Biochemist: The target is the E3 ubiquitin-protein ligase RNF180 from Chalcidoidea, possibly just one domain of it: MPAKVSFRETRLRHYIALLKIYLPRSRAILVIKLRCTQITEIKCKRCRTMLFTEEASPSLTAHGQAIGVGARNTRCNSDVPEDCLFLAEDSMPDWIHEVVDRENWTKGKLHCPLCHARIGTFDFVSSKKCHCGEYVPPPIRITYSKIDVPHR

The starting design is a 91-residue minibinder: GKKYIKIKDLLKIMKEIFKEFYGDELQEELEELLEVFEKYFPDEVDKESIKIIKRKFIRAFIVINPGEEDLEELVKKVNKKFKKKLKKALQ

This is the structural model for those sequences.
């Protein structure tokens, strides 16, 4: 058997083991968040159209952790400010899903659906880890300078 | 169109696609992956669940081919085949 088959076997088994742990947690957490009565809208900085809500598309750190209301998003829990927020593939807005589908789930740029200003990027292909080397960031990156995030 | 698909039909789509790329390789692992989907999703799955399952399935191709130069093209092909088969199944 080729060495590549044995390598692939090992990696696929590890991925399956991770799914068995995370898939039940992901479903339970999503249900709890959808019960929130307060809506926080994230808007395009240029044209003010609503891009997504925190409730439907939680804003995440590069480590995949939800960014709390009023909390600072820092790079790998350091003192260095992060320049973007991340969205999970499981909760991305429909307009992003449509772009991702059109690009066959590889990688590309994201533009505001109304005014076409550059908003961010997506990358489903890279296995590049975060700055601290422990996590692969979520695939959707939204640049803070291109959006308005309300204070609560 | 239909808003739901039987999970077993979705699993069949995934088996067909995986066989196109890997033939009879990794069959035990593939079956285990598909059992995870069957365990954690209902017998009939809606659009949201299909989206989640599809992404986890595509992720498997990325995981077993880390850093491959042709990985972007592979993922593109898998996604196209999935969309085509799913669209036909939802008619």
């Amino acid at each position: 058997m080729p060495a590549k088959v044995s390598f692939r076997e090992t990696r696929l088994r590890h991925y399956i083991a991770l799914l068995k742990i995370y898939l039940p947690r992901s479903r339970a957490i999503l249900v709890i968040k959808l019960r929130c009565t307060q809506i926080t809208e994230i808007k395009c900085k240029r044209c003010r159209t609503m891009l997504f809500t925190e409730e439907a598309s939680p804003s995440l750190t590069a480590h995949g952790q939800a960014i709390g209301v009023g909390a600072r998003n820092t790079r790998c829990n350091s003192d260095v400010p992060e320049d973007c927020l991340f969205l999970a593939e499981d909760s991305m807005p429909d307009w992003i899903h449509e772009v991702v589908d059109r690009e066959n789930w590889t990688k590309g740029k994201l533009h505001c659906p109304l005014c076409h200003a550059r908003i961010g990027t997506f990358d489903f292909v890279s296995s590049k880890k975060c700055h601290c080397g422990e996590y692969v960031p979520p695939p959707i990156r939204i640049t803070y300078s291109k959006i308005d995030v309300p204070h609560r | 169109g239909k808003k739901y698909i039987k999970i077993k039909d979705l699993l069949k789509i995934m088996k067909e696609i995986f066989k196109e790329f890997y033939g009879d390789e990794l069959q035990e692992e593939l079956e285990e992956l598909l059992e995870v989907f069957e365990k954690y999703f209902p017998d009939e799955v809606d659009k949201e669940s299909i989206k989640i399952i599809k992404r986890k399935f595509i992720r498997a191709f990325i995981v077993i081919n880390p850093g491959e130069e042709d990985l972007e093209e592979l993922v593109k092909k898998v996604n196209k085949k999935f969309k085509k088969k799913l669209k036909k199944a939802l008619q």

What does the site look like?

Structural biologist: One helical stretch of the target offers hydrophobic Leu12, Tyr15, Ile16, Leu19 and Leu23 among basic Arg8, Arg11, Arg13 and Lys20. Loops contribute acidic Glu89 and Asp90, along with Asn104, Trp105, Phe124 and Val125. All structures and binding effects here are computed, so they are plausible guesses rather than measurements.

Biochemist: Call the best design so far the template. Is it correct that binder mutations Leu71Val + Lys76Ser, both in helix 4, outperform the start?

Structural biologist: The start has no reliable placement on the target, so the old contacts are unknown. Predicted performance is on par, and the variant cannot be placed either. The start remains the template.

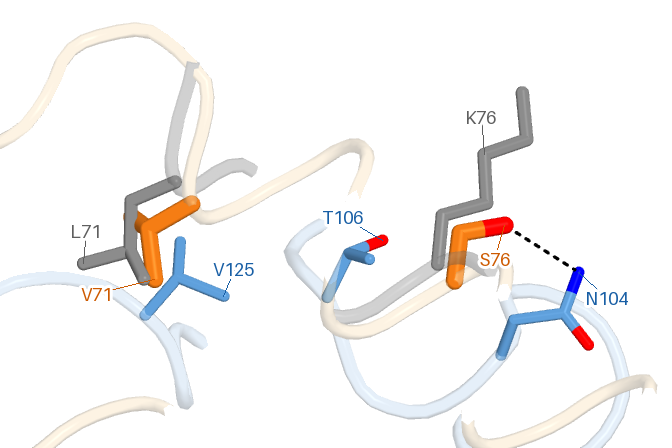
Leu71Val + Lys76Ser near target Asn104, Thr106 and Val125, with old side chains gray, new ones orange and target residues blue. Dashes in these pictures mark polar contacts in a single prediction; only those that persist from model to model count as bonds in the text.

Biochemist: With Tyr40Asn + Asn79His, in helices 2 and 4 and again without known contacts, should we expect improvement?

Structural biologist: Yes, improvement is expected, and this becomes the template. The binder now has a defined position. Its Asn40 rests against target Leu23 and Pro24 and makes a backbone hydrogen bond to Arg27, while its His79 meets target Asn104 and Trp105. Anchoring two separate patches may settle the orientation, though neither mutation can be credited alone.

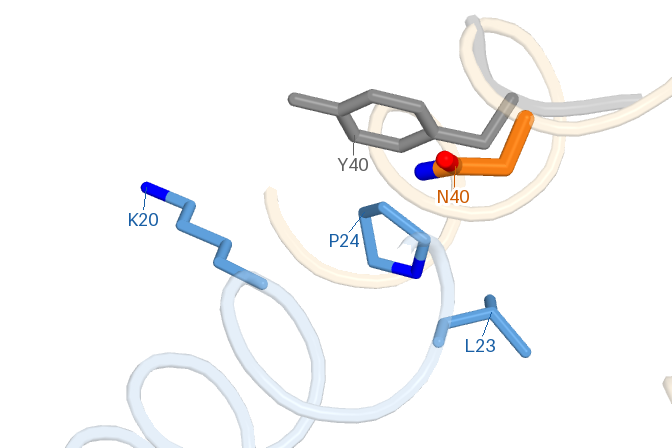
Tyr40Asn beside target Lys20, Leu23 and Pro24.

Biochemist: Binder Glu32 in helix 2 touches target Ile16 and forms a salt bridge with Lys20, while binder Lys51 in helix 3 touches target His97. Does Glu32Tyr + Lys51Asp bring stronger binding?

Structural biologist: No, predicted binding weakens, and the placement becomes uncertain. Removing the charge that pairs with target Lys20 could be responsible, as could reversing the charge at binder position 51.

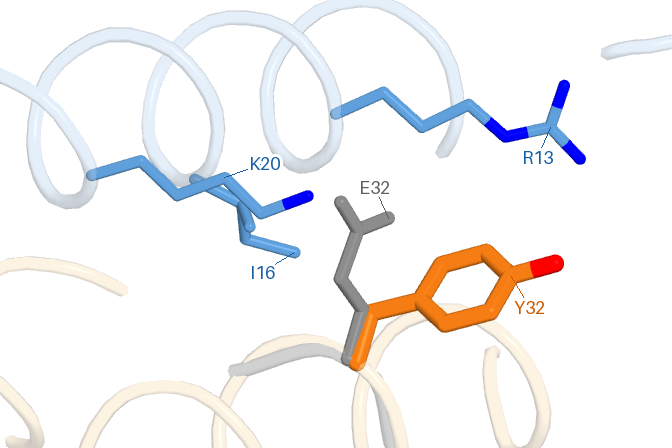
Glu32Tyr with target Arg13, Ile16 and Lys20.

Biochemist: Binder Val75 in helix 4 lies against target Val125. Is Val75Pro predicted to strengthen or weaken binding?

Structural biologist: To weaken it, leaving no dependable pose. Proline lacks the amide hydrogen a helix needs, so it probably distorts the segment carrying binder His79.

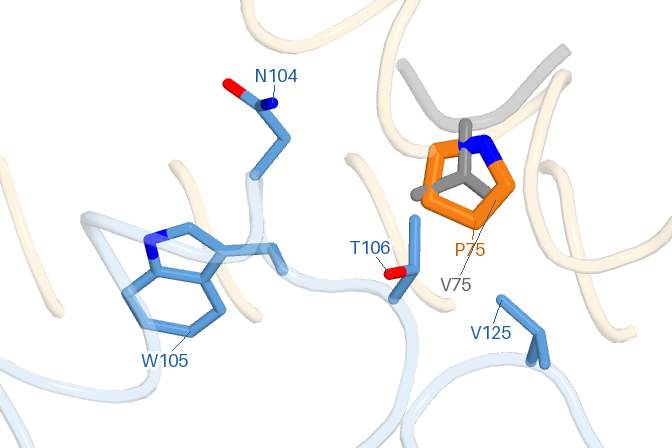
Val75Pro laid onto the template's pose, near target Asn104, Trp105, Thr106 and Val125.

Biochemist: Neither Glu31 in binder helix 2 nor Ile58 in helix 3 touches the target consistently. Would you rate Glu31Asp + Ile58Leu as positive, negative or null for affinity?

Structural biologist: Positive, by prediction, and both carry forward. Binder Leu58 reaches target Trp105, and binder His79 gains a hydrogen bond to target Asn104. Leucine branches farther from the backbone than isoleucine, which may suit the indole ring. Binder Asp31 still has no steady partner, but its contribution is not separated out.

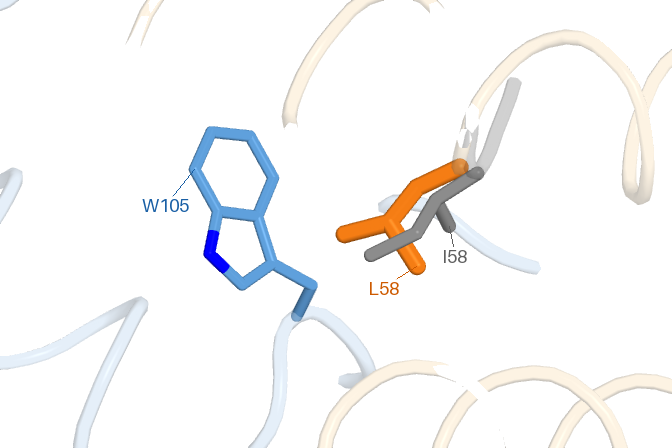
Ile58Leu next to target Trp105.

Biochemist: Binder Leu33 in helix 2 contacts target Ile16, and binder Ala60 in helix 3 contacts target Tyr15. Is it correct that Leu33Phe + Ala60Met outperforms the template?

Structural biologist: No, it is predicted to underperform. The phenylalanine spreads over target Tyr15, Ile16 and Leu19, and the methionine over Leu12 and Tyr15, but binder Glu72 loses its salt bridge to target Lys107. Extra bulk on one side may shift the binder at the other side's expense.

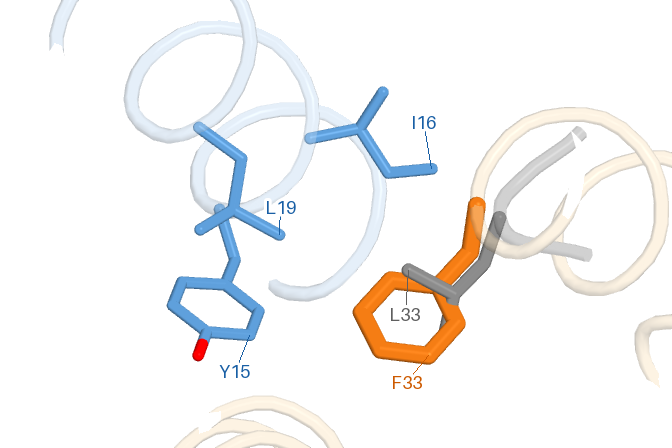
Leu33Phe among target Tyr15, Ile16 and Leu19.

Biochemist: Binder Val36 in helix 2 sits against target Lys20. Should we expect Val36Trp to improve things?

Structural biologist: No, expect a decline. The binder no longer settles into a clear position, perhaps because tryptophan is too large for the space between the helices.

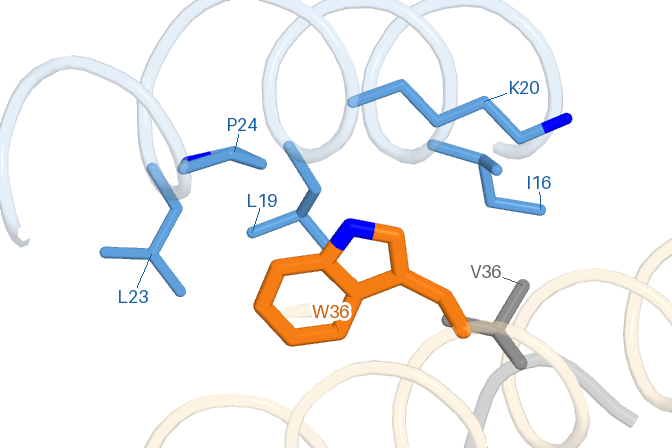
Val36Trp with target Ile16, Leu19, Lys20, Leu23 and Pro24.

Biochemist: Binder Val75 now touches target Trp105, Thr106 and Val125. Does Val75Trp give stronger binding?

Structural biologist: No, modelled binding weakens. The tryptophan keeps target Trp105 and Val125 and trades Thr106 for Phe124. Some contacts appear elsewhere, but binder Lys51, Lys54 and Arg55 lose target His97, Asp101 and Glu89, respectively. The large ring seems to displace helix 3 from its partners.

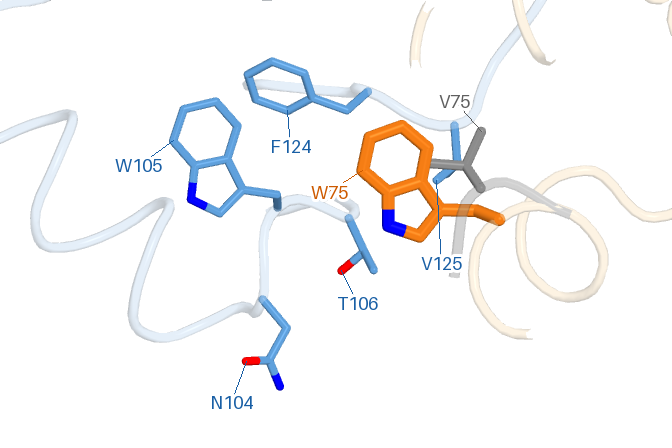
Val75Trp amid target Asn104, Trp105, Thr106, Phe124 and Val125.

Biochemist: Binder Tyr22 in helix 1 only grazes target Arg8, and binder Leu33 still meets target Ile16. Which way is Tyr22Ala + Leu33Asp predicted to move binding?

Structural biologist: It is predicted to weaken it greatly, with no trustworthy placement. Putting a carboxylate against hydrophobic target Ile16 is a likely cost, although this trial cannot separate that from the alanine's effect.

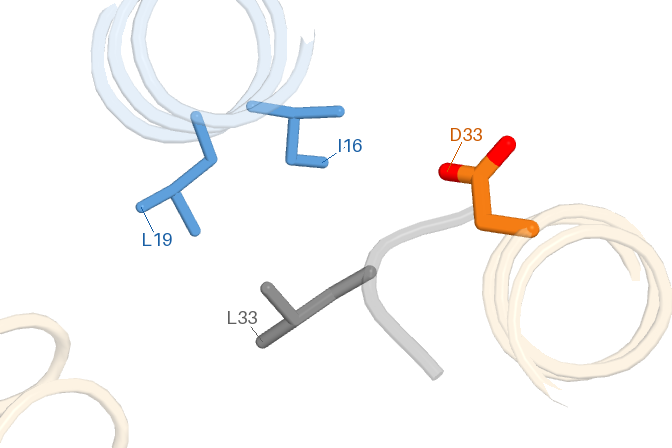
Leu33Asp superimposed on the template's pose, beside target Ile16 and Leu19.

Biochemist: In helix 3, binder Arg59 and Val63 both lean on target Tyr15. The valine also contacts target Arg11 and makes a backbone hydrogen bond to it. Is Arg59Ala + Val63Ile positive, negative or null?

Structural biologist: Strongly negative for predicted affinity, and the pose becomes unreliable. Alanine removes a long, charged side chain from beside target Tyr15, while isoleucine may crowd the same area. Either could matter.

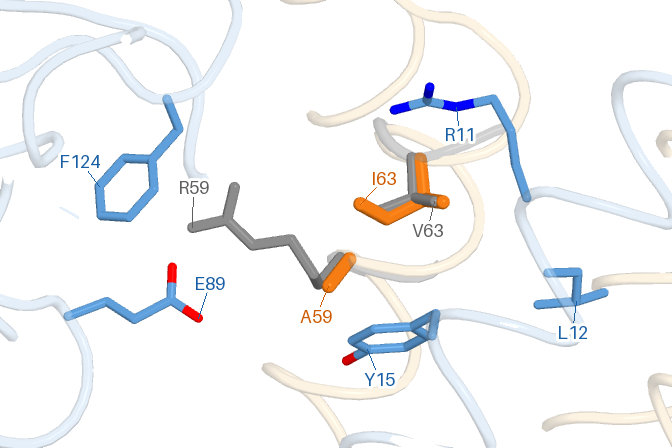
Arg59Ala + Val63Ile overlaid on the template's pose, with target Arg11, Leu12, Tyr15, Glu89 and Phe124.

Biochemist: Back to binder Tyr22 and its glancing contact with target Arg8. Is it correct that Tyr22Ile outperforms the template?

Structural biologist: Correct, by a large predicted margin, and it becomes the template. Isoleucine also just brushes target Arg8, so its own contact explains little. Elsewhere, binder Glu25 replaces binder Glu68 as that arginine's salt-bridge partner, binder Leu26 meets target Leu12, and binder Lys83 pairs with target Asp101. Replacing the ring with a smaller hydrophobic group may let the neighbouring loop seat better.

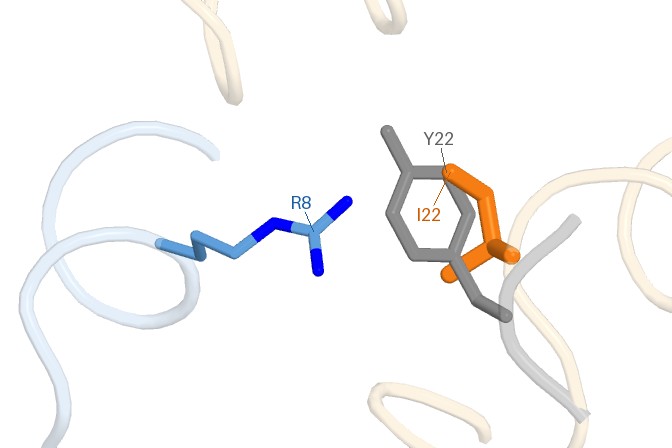
Tyr22Ile near target Arg8.

Biochemist: Binder Arg59 lies on target Tyr15 and forms a salt bridge with Glu89. Should we expect improvement from Arg59Met?

Structural biologist: No, expect a decline. Methionine touches target Tyr15, Glu89 and Phe124 but cannot form a salt bridge, and binder Lys83 also loses its pairing with target Asp101. The position appears to need charge as well as length.

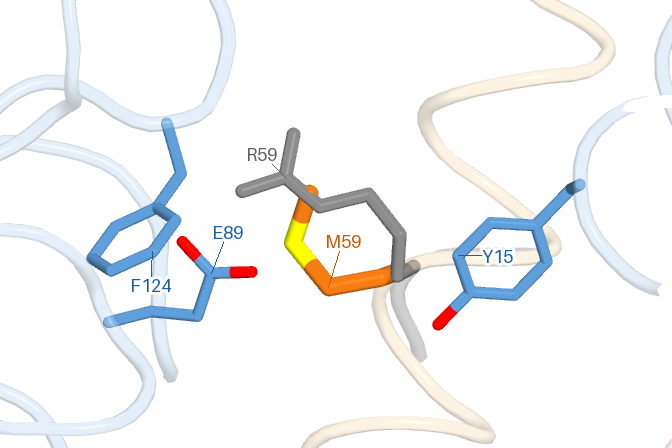
Arg59Met with target Tyr15, Glu89 and Phe124.

Biochemist: One helical turn earlier, binder Arg55 contacts target Glu89 and Trp105 and forms a salt bridge with Asp90. Does Arg55Asn strengthen binding?

Structural biologist: No, computed binding weakens. Asparagine retains target Glu89 and Trp105 but loses Asp90. A short, neutral side chain probably serves this acidic loop less well.

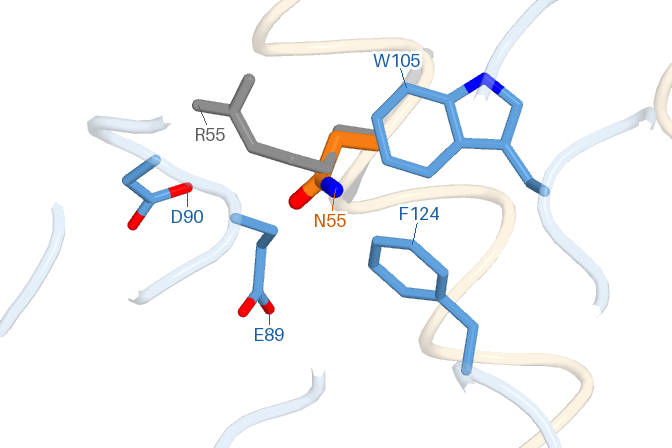
Arg55Asn beside target Glu89, Asp90, Trp105 and Phe124.

Biochemist: Starting from that same arginine and its contacts, is Arg55Leu predicted to strengthen or weaken binding?

Structural biologist: To weaken it greatly. Leucine also keeps target Glu89 and Trp105 without Asp90. Other contacts rearrange, and binder Lys54 loses its salt bridge to target Asp101. Both replacements remove the charge, and leucine may cost more because it offers the nearby carboxylates no hydrogen bonds.

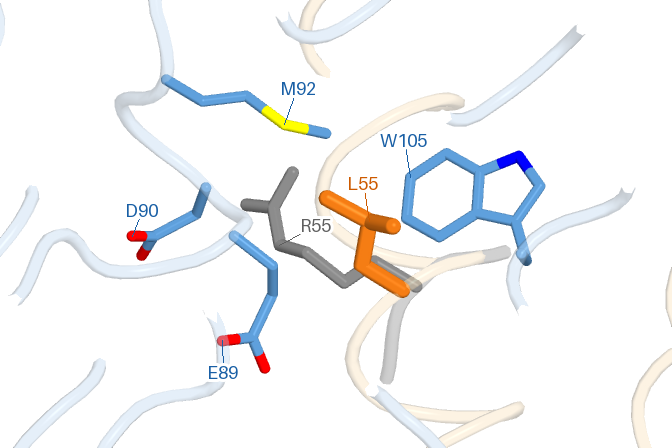
Arg55Leu near target Glu89, Asp90, Met92 and Trp105.

Biochemist: Binder Pro66, in the loop after helix 3, touches target Phe7 and Arg11. How would you rate Pro66Arg for affinity?

Structural biologist: Most likely positive, as modelled, and it joins the template. The arginine makes a backbone hydrogen bond to target Arg11 and lies against Val136. Binder Ile64 takes over from Val63 in making another backbone bond to target Arg11, and binder Gly67 gains one to target Ser127. No new salt bridge appears, so the benefit may come from a freer backbone together with arginine's reach.

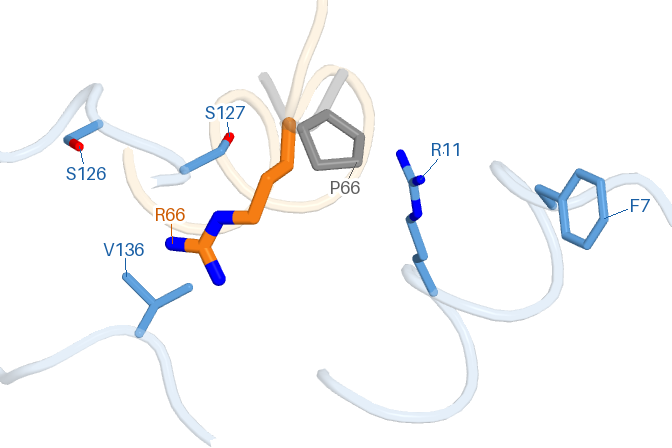
Pro66Arg with target Phe7, Arg11, Ser126, Ser127 and Val136.

Biochemist: Binder loop residue Glu25 pairs with target Arg8, and binder Arg59 still holds target Tyr15 and Glu89. Is it correct that Glu25Gln + Arg59Tyr outperforms the template?

Structural biologist: No, it is predicted to fall far short. Glutamine hardly reaches target Arg8, and tyrosine contacts target Tyr15, Glu89 and Phe124 without a charge. Binder Arg55 and Lys56 also lose their salt bridges to target Asp90, though the lysine switches to Glu89. Losing several charge pairs probably explains it, with each mutation's share unknown.

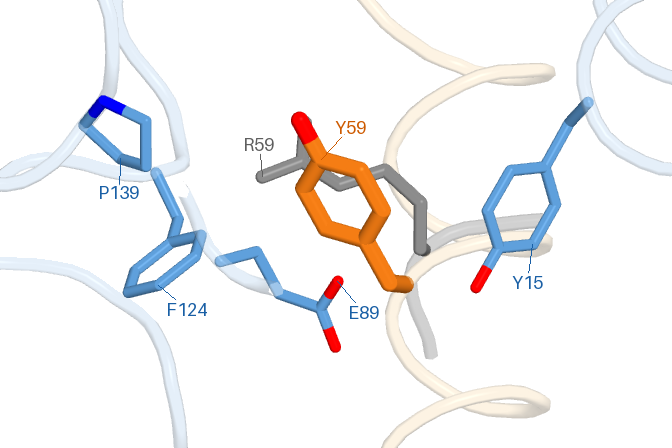
Arg59Tyr among target Tyr15, Glu89, Phe124 and Pro139.

Biochemist: Binder Arg66 engages target Arg11 and Val136, and binder Lys80 in helix 4 rests on target Asn104. Should we expect Arg66Lys + Lys80Arg to improve the design?

Structural biologist: No, expect a decline. Binder Lys66 touches target Arg11 but lacks the backbone bond and the Val136 contact, while binder Arg80 only skims target Asn104. Both swaps preserve charge, so side-chain shape probably matters at one position or both.

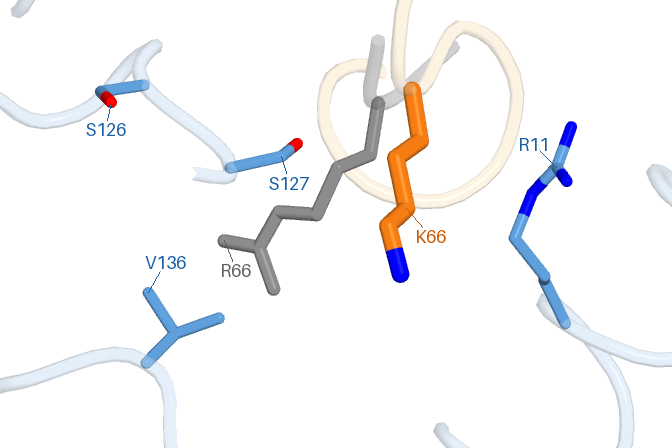
Arg66Lys beside target Arg11, Ser126, Ser127 and Val136.

Biochemist: Which design comes out best overall?

Structural biologist: The one carrying Tyr22Ile + Glu31Asp + Tyr40Asn + Ile58Leu + Pro66Arg + Asn79His. It is predicted to bind far better than the start, with a confidently modelled interface: GKKYIKIKDLLKIMKEIFKEFIGDELQEELDELLEVFEKNFPDEVDKESIKIIKRKFLRAFIVINRGEEDLEELVKKVHKKFKKKLKKALQ

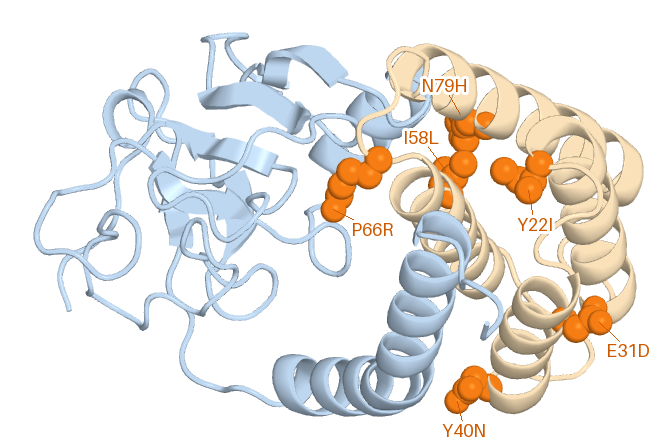
The whole final complex, with the target pale blue, the binder pale orange and side chains that differ from the start as orange spheres.

Biochemist: So what does this target want from a binder?

Structural biologist: The predictions favor complementary charges around modestly sized hydrophobic contacts. Binder Arg55 and Arg59 pair with target Asp90 and Glu89, and every neutral replacement tried fares worse. Binder Glu25, Glu29 and Glu32 meet target Arg8, Arg13 and Lys20, while binder Lys54 and Lys83 share target Asp101.

For packing, they favor aliphatic side chains: binder Leu33 and Val36 against target Ile16 and Lys20, and binder Leu58 and Val75 around target Trp105. Binder Asn40 and His79, introduced together, add hydrogen bonds at separate patches. Isoleucine is preferred to tyrosine at binder position 22, and arginine to proline at 66, apparently in part through neighbouring contacts.

They argue against proline within helix 4, tryptophan at binder positions 36 and 75 and, less certainly, charge or extra bulk at 33. Touching more of the target is no sure gain, especially when it costs existing salt bridges.